The target is a transcriptional repressor from Acuticoccus.

Target sequence: MTETTTELERIALKVLRGAPGPVGAYDVLEALKTVRPTAAAPTAYRTLAKLIDKGLAHRLESLNAYVACCAEHGGTAPLFSICDDCGVVGELADPAVASHLAAAVQREGFEAEKQVIELHGRCASCRSA

Starting minibinder sequence: MSAAERRFKYFLRFQINKIIRESRAVKEKGASGEELKEFVIKQLEKFVKNIEFHLYYENNIRN

Predicted starting complex, target first:
Amino acid sequence: MTETTTELERIALKVLRGAPGPVGAYDVLEALKTVRPTAAAPTAYRTLAKLIDKGLAHRLESLNAYVACCAEHGGTAPLFSICDDCGVVGELADPAVASHLAAAVQREGFEAEKQVIELHGRCASCRSA
Amino acid sequence: MSAAERRFKYFLRFQINKIIRESRAVKEKGASGEELKEFVIKQLEKFVKNIEFHLYYENNIRN
């Protein structure tokens, strides 16, 4: 067991939790370099993957960016709402939504093993501005 | 538009909008014209790096 591996994850998670919105892998790498100057893109992505595997972070596929997990989901895939104007991201897990999506594709004989649910739009604040 | 092109479009839009928002915020906090210029240049340097990381991901992790 190495403290360095645990330390990199702690640093990356702190960056995600402190950011006002989604964080790119380069910005995570910059923070990792404070304790591992030789870190490069593989280091940053590997560290982020470990956080995701532990349920501590999520990757926003459409943005190639990362957020800290803000709630326990009980294994339910999170639904993200992304404001294309201001960048605010909402996160929720709704078992009924996940079940409806799985059932829809099951009728076609498709077994859904992973759900990525990202909705792009405009938040209430940007719509009223 | 291919899936890769769509992903790149959303990524670029996110990055550019982030630069605009953060630049507006520093201006509203009282940044001088020179301070704002230096901030924007630094954000554009980070933008280029984030493009490199996007392409790295697309070529080495997704594929």

All structures and outcomes here are computed predictions, and none has been checked by experiment.

## Trial 1: F47L+N50K

Q: Does F47L+N50K outperform the starting design at binding?

A: Yes, it is predicted to, and it becomes the template, the design on which further substitutions are made. On binder helix 2, N50 only grazes the target, whereas K50 rests against target Y26 and forms a salt bridge with D27. Position 47 makes no steady contact either way, so lysine is the likelier contributor, though this trial cannot separate the two.

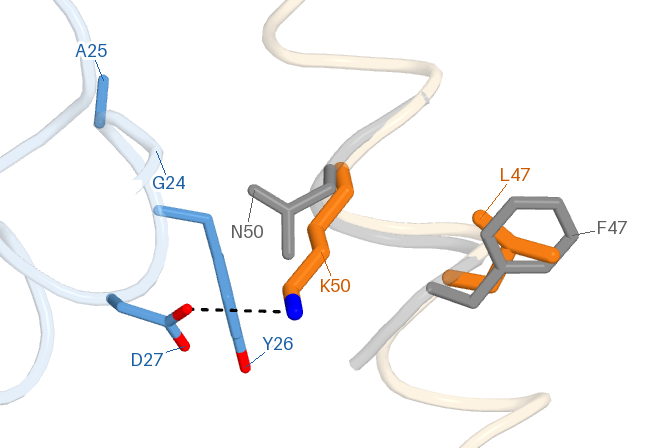
N50K and F47L with target G24, A25, Y26 and D27, showing old side chains in gray, new ones in orange and target residues in blue. These views use one predicted model apiece and draw its polar contacts as dashes; the text goes by what most predictions agree on, which may be fewer bonds.

## Trial 2: F14W

Q: What happens to binding when the binder carries F14W?

A: Predicted binding stays about level, and the template keeps F14. Either ring on helix 1 lies against target P22 and L63, so the larger one finds no new partner. Binder R13 loses its contacts with target D84, at no evident net cost.

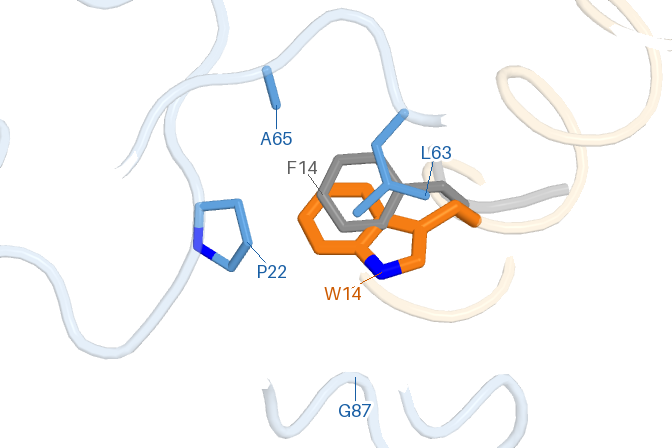
F14W with target P22, L63, A65 and G87.

## Trial 3: Y57E

Q: I'm worried Y57E might wreck binding. Should I be?

A: Yes, binding is predicted to worsen greatly. On helix 2, Y57 lies against target Y45 and R59 and hydrogen-bonds to R59. Glutamate still touches Y45 and gains a salt bridge to R59 and a hydrogen bond to target Y66, but binder Y56 loses target A41 and P42. The new polar contacts apparently cannot replace the ring's packing.

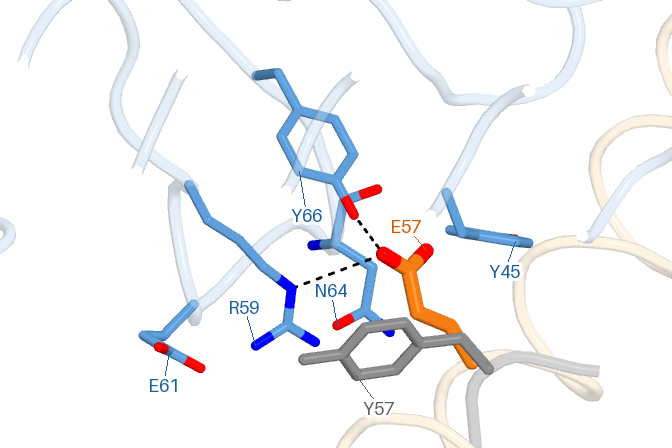
Y57E with target Y45, R59, N64 and Y66.

## Trial 4: R7T+R13E

Q: Please excuse the basic question, but what does R7T+R13E do to affinity?

A: It reduces predicted affinity. On helix 1, T7 settles against target S62, which R7 only brushes, but E13 loses arginine's salt bridge to target D84. The bridge from binder R62 to target E61 also goes. Putting an acid near another acid is a plausible cause, although neither substitution is tested alone.

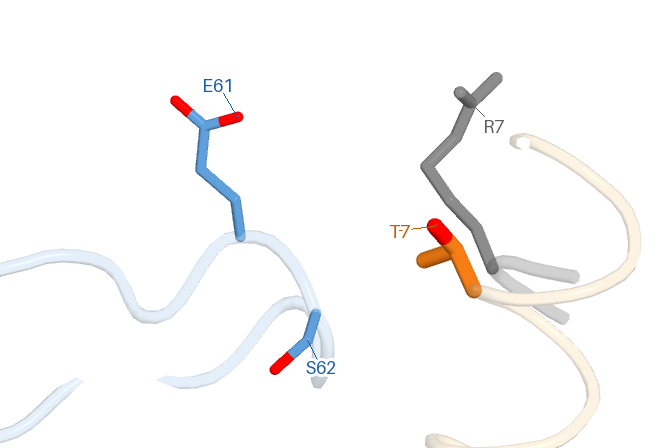
R7T with target E61 and S62.

## Trial 5: K46R+K50N+I61V

Q: So if I introduce K46R+K50N+I61V, does binding go down?

A: Yes, predicted binding drops. N50 gives up lysine's hold on target Y26 and D27, while R46, a helical turn away, picks up both contacts. V61 touches target Y45 as isoleucine does. Position 50 may be the better place for the charge, though the smaller valine could also matter.

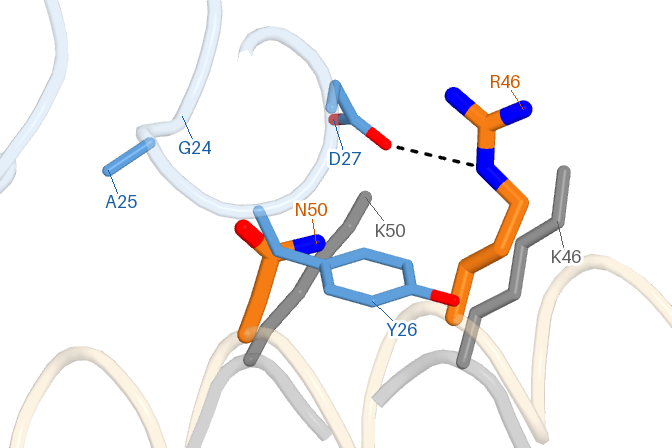
K50N and K46R with target G24, A25, Y26 and D27.

## Trial 6: Y10S+K50L+Y57W

Q: Does Y10S+K50L+Y57W outperform the template at binding?

A: No, it is predicted to underperform. On helix 1, S10 trades tyrosine's packing against target S62 and H120 for a hydrogen bond to the S62 backbone. L50 keeps target Y26 but cannot pair with D27, which binder K46 takes over. W57 retains its packing but loses the hydrogen bond to target R59. Any of these losses could contribute.

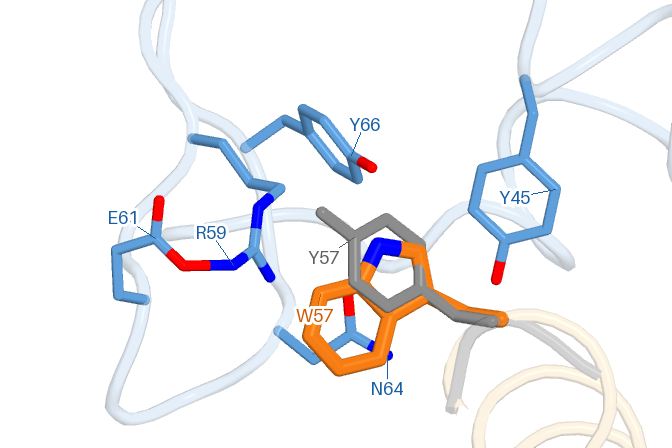
Y57W with target Y45, R59 and N64.

## Trial 7: F53L+Y56F

Q: What happens to binding with F53L+Y56F?

A: It is expected to stay about level, so the template is unchanged. On helix 2, L53 keeps target A25 and Y26 but lacks phenylalanine's packing with L29, A41 and Y45. Binder K50 also loses its salt bridge. F56 meets target A41, P42 and Y45 just as tyrosine does, suggesting the hydroxyl is dispensable.

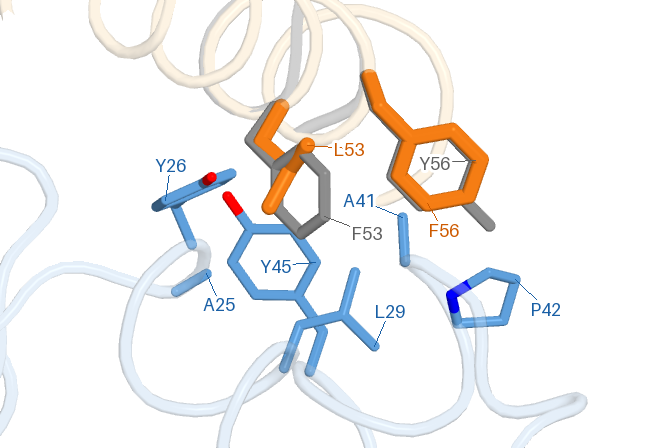
F53L and Y56F with target A25, Y26, L29, A41, P42 and Y45.

## Trial 8: N17L

Q: Should I worry that N17L might wreck binding?

A: No, it is predicted to enhance binding, and L17 joins the template. Asparagine on helix 1 hydrogen-bonds to the backbone of target D84, whereas leucine lies along target D85, C86 and G87. Covering this stretch with a nonpolar side chain seems to outweigh losing that bond and some of binder R21's contacts.

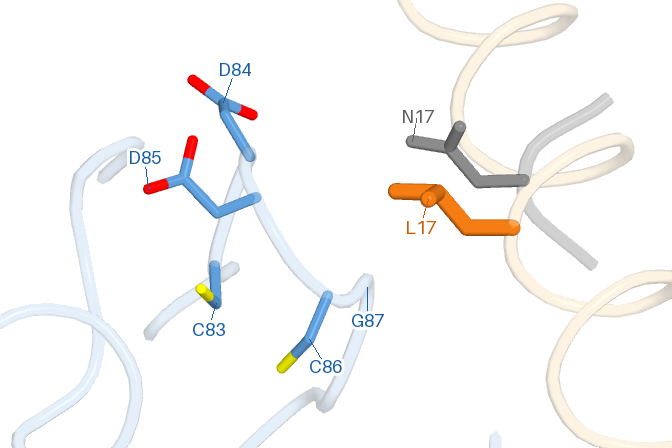
N17L with target C83, D84, D85, C86 and G87.

## Trial 9: L17N+F53A+R62K

Q: A basic question, perhaps, but what does L17N+F53A+R62K do to affinity?

A: It sharply reduces predicted affinity. The binder cannot be placed reliably, so its new contacts are unknown. L17N undoes a favorable substitution, and F53A removes a ring touching target A25, Y26, L29 and A41. R62K, in the binder's terminal loop, keeps the charge that pairs with target E61 in the template. Lost packing on both helices is a plausible cause.

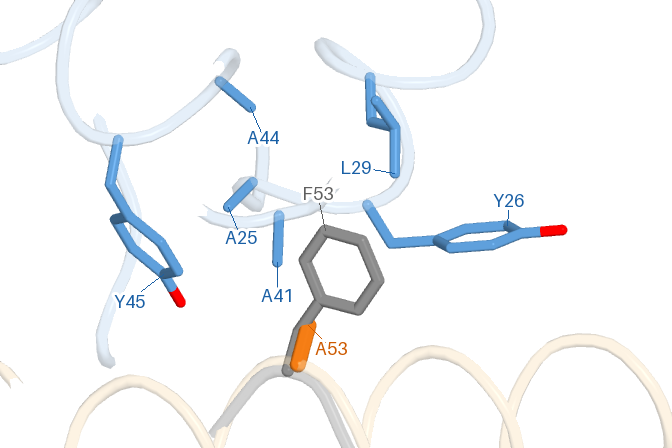
F53A with target A25, Y26, L29, A41 and Y45.

## Trial 10: V40I

Q: So if I introduce V40I, does binding go down?

A: No, predicted binding holds steady. Neither side chain at this helix 2 position makes lasting contact with the target, which probably explains the indifference. The template keeps V40.

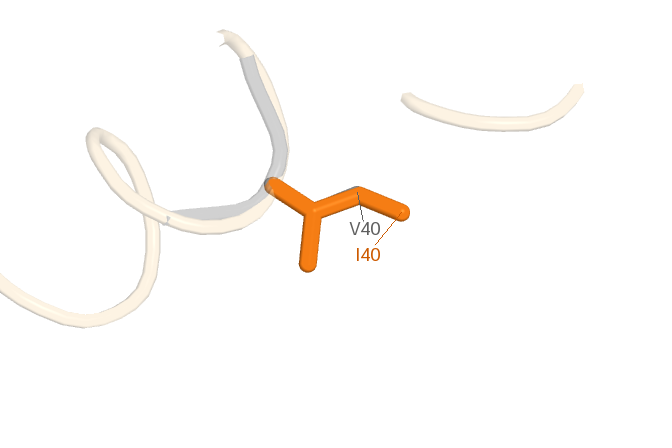
V40I, with no target residue close enough to draw.

## Trial 11: F11E

Q: Does F11E outperform the template at binding?

A: No, it is predicted to underperform by a wide margin. On helix 1, F11 only skims target S62, L63 and N64. Glutamate makes firmer contact with the latter two, but binder L17 loses target D85 and C86. Placing a charge against a leucine may be costly, and may shift the helix.

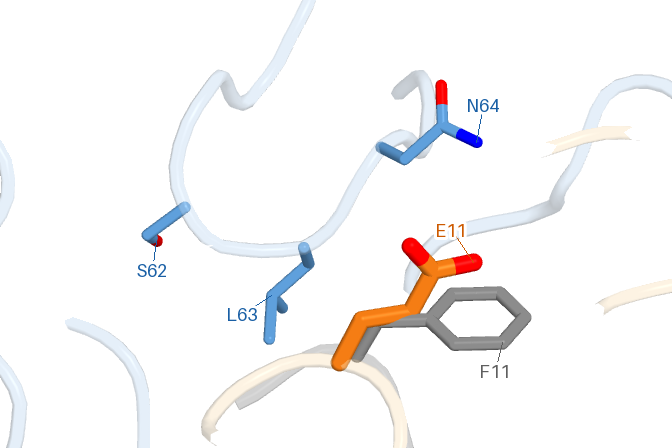
F11E with target S62, L63 and N64.

## Trial 12: F14I+K18H+K49N

Q: What happens to binding when the binder carries F14I+K18H+K49N?

A: Predicted binding deteriorates greatly. I14 keeps target L63 but no longer reaches P22, and H18 loses lysine's salt bridge to target D27. Binder R13 also lets go of target D84. N49 stays against target Y26 and adds a hydrogen bond, apparently too little compensation, though no single substitution can be blamed.

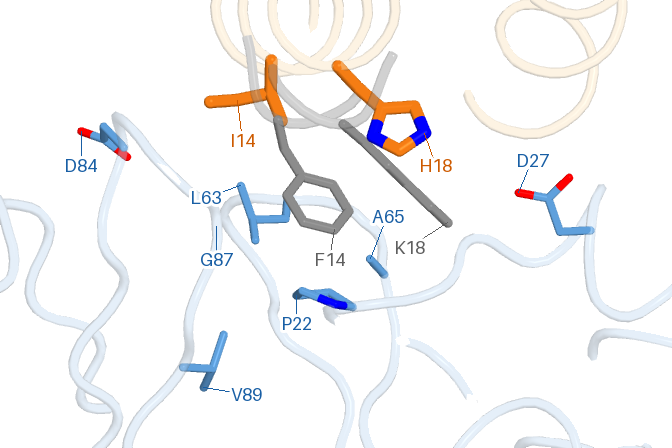
F14I and K18H with target P22, D27, L63 and D84.

## Trial 13: F53G+H54Y+I61D

Q: I'm worried F53G+H54Y+I61D might wreck binding. Should I be?

A: Yes, binding is predicted to be far worse. No reliable bound arrangement emerges, so the reasons are inferred from the template. Glycine removes the side-chain packing at 53 and tends to destabilize helices, Y54 replaces a histidine that hydrogen-bonds to target N64, and D61 puts a charge where isoleucine meets target Y45.

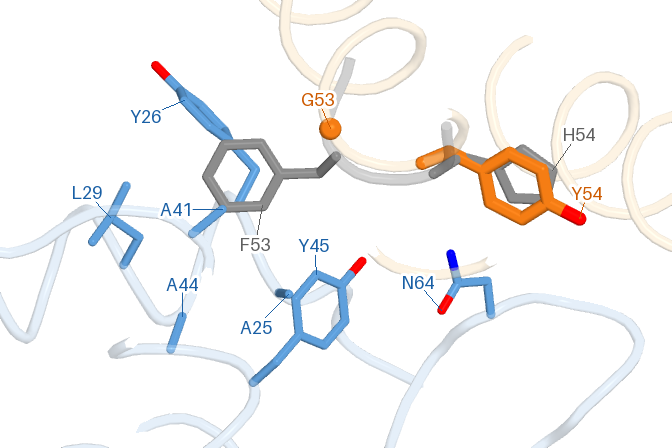
F53G and H54Y laid onto the template's pose, with target A25, Y26, Y45 and N64.

## Trial 14: Y10F+L17R

Q: Forgive the simple question, but what does Y10F+L17R do to affinity?

A: It lowers computed affinity. F10 keeps target H120 but loses S62. R17 exchanges leucine's packing for a salt bridge with target D85 and a hydrogen bond to the D84 backbone, while binder K18 loses its bridge to target D27. This fits a preference for nonpolar packing at 17, though the missing hydroxyl at 10 may contribute.

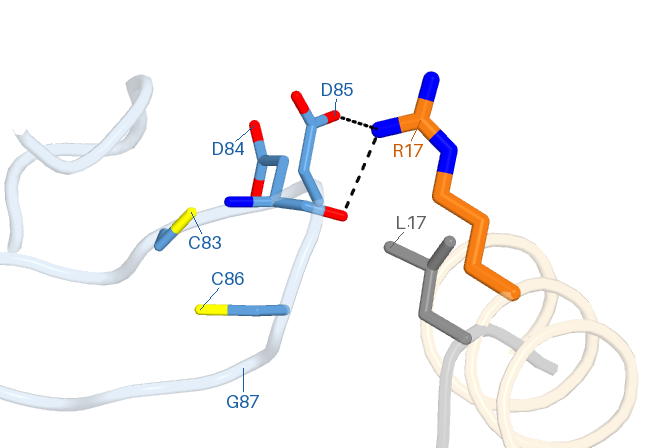
L17R with target D84, D85, C86 and G87.

## Trial 15: L17N+K50N+F53L

Q: If I introduce L17N+K50N+F53L, does binding go down?

A: Yes, modelled binding drops. N17 replaces leucine's packing with hydrogen bonds to the target backbone at D84 and D85. N50 holds target Y26 but lacks the salt bridge to D27. L53 preserves phenylalanine's contacts here, so the two asparagines are the likelier causes.

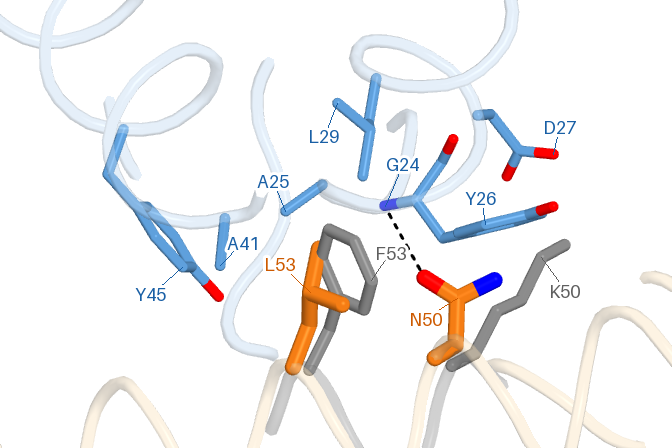
F53L and K50N with target A25, Y26, D27, L29, A41 and Y45.

## Trial 16: L17S+Y57W

Q: Does L17S+Y57W outperform the template at binding?

A: No, it is predicted to fall far short. The small S17 loses target D85, C86 and G87 and scarcely reaches D84. W57 adds contact with target N64 but again lacks the hydrogen bond to R59. Both losses echo earlier trials, and their shares cannot be separated.

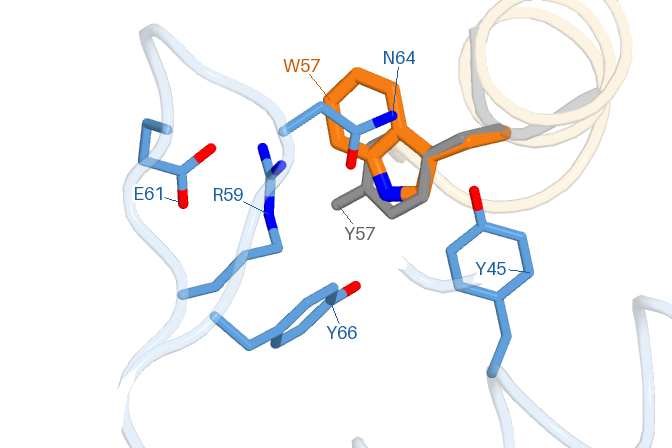
Y57W with target Y45, R59 and N64.

## Trial 17: K50R+F53V+Y56H

Q: What happens to binding with K50R+F53V+Y56H?

A: It is expected to improve, and all three substitutions enter the template. R50 keeps lysine's contacts with target Y26 and D27, and H56 keeps tyrosine's with target A41, P42 and Y45. V53 gives up target L29 and nestles against Y45. Such similar contacts do not clearly explain the gain.

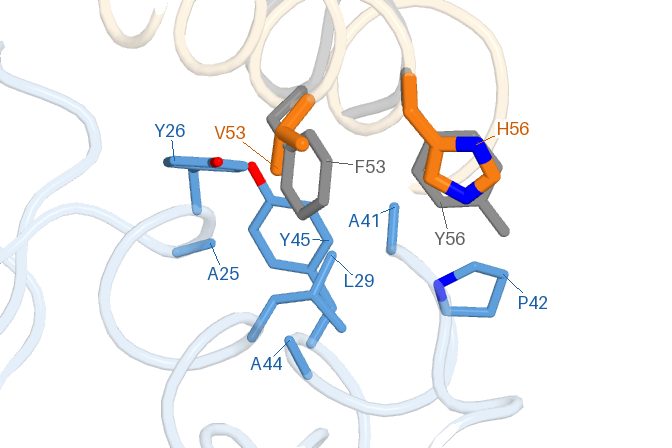
F53V and Y56H with target A25, Y26, L29, A41, P42 and Y45.

## Trial 18: V53F

Q: Should I be worried that V53F might wreck binding?

A: Yes, binding is predicted to worsen greatly. Phenylalanine regains target L29 but loses packing against Y45, and binder Y10 slips off target S62. This isolates valine's value alongside R50 and H56, where its compact shape may let the binder seat better.

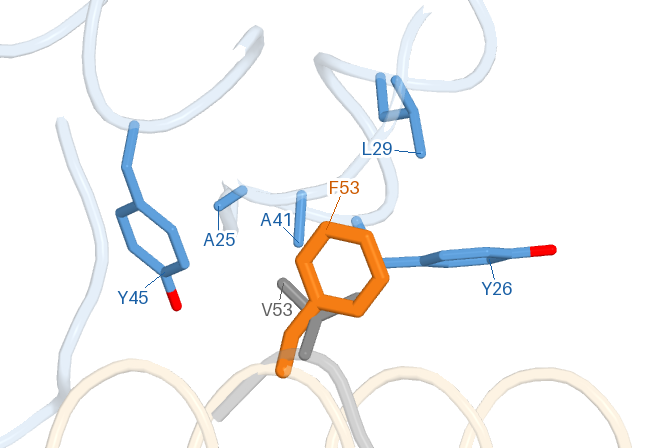
V53F with target A25, Y26, L29, A41 and Y45.

## Trial 19: Y10W

Q: Please excuse the basic question, but what does Y10W do to affinity?

A: It reduces predicted affinity, so Y10 stays. Both rings rest against target S62 and H120, and the contacts do not explain the difference.

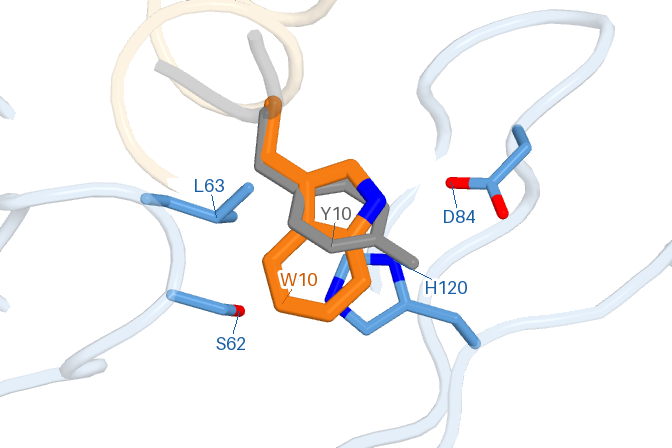
Y10W with target S62, L63, D84 and H120.

## The best design

The design from trial 17 ranks highest, with predicted binding far better than the start. Relative to the start, it carries N17L+F47L+N50R+F53V+Y56H.

Final sequence: MSAAERRFKYFLRFQILKIIRESRAVKEKGASGEELKEFVIKQLEKLVKRIEVHLHYENNIRN

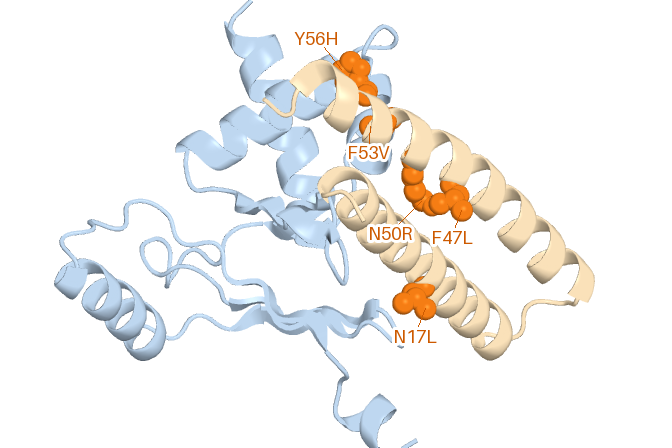
The final complex, with the target in pale blue, the binder in pale orange and side chains that differ from the start as orange spheres.

## What this target wants from a binder

On binder helix 1, the predictions favor leucine at 17 along target D85 to G87, tyrosine at 10 against target S62 and H120, and an aromatic ring at 14 over target P22 and L63. They also support keeping nonpolar F11 beside target L63 and positive R13 opposite target D84.

On helix 2, they favor a long, positive side chain at 50 that reaches target Y26 and D27, and a compact valine at 53, at least alongside binder R50 and H56. Several rings fit at 56 against target A41, P42 and Y45, while tyrosine is preferred at 57, against target Y45 and R59.

The predictions argue against glutamate at binder positions 11 and 57, tryptophan at 10 and asparagine at 17. Less certainly, because the evidence comes from combined substitutions, they also disfavor acids at 13 and 61, serine or arginine at 17, and shrinking 53 to alanine or glycine.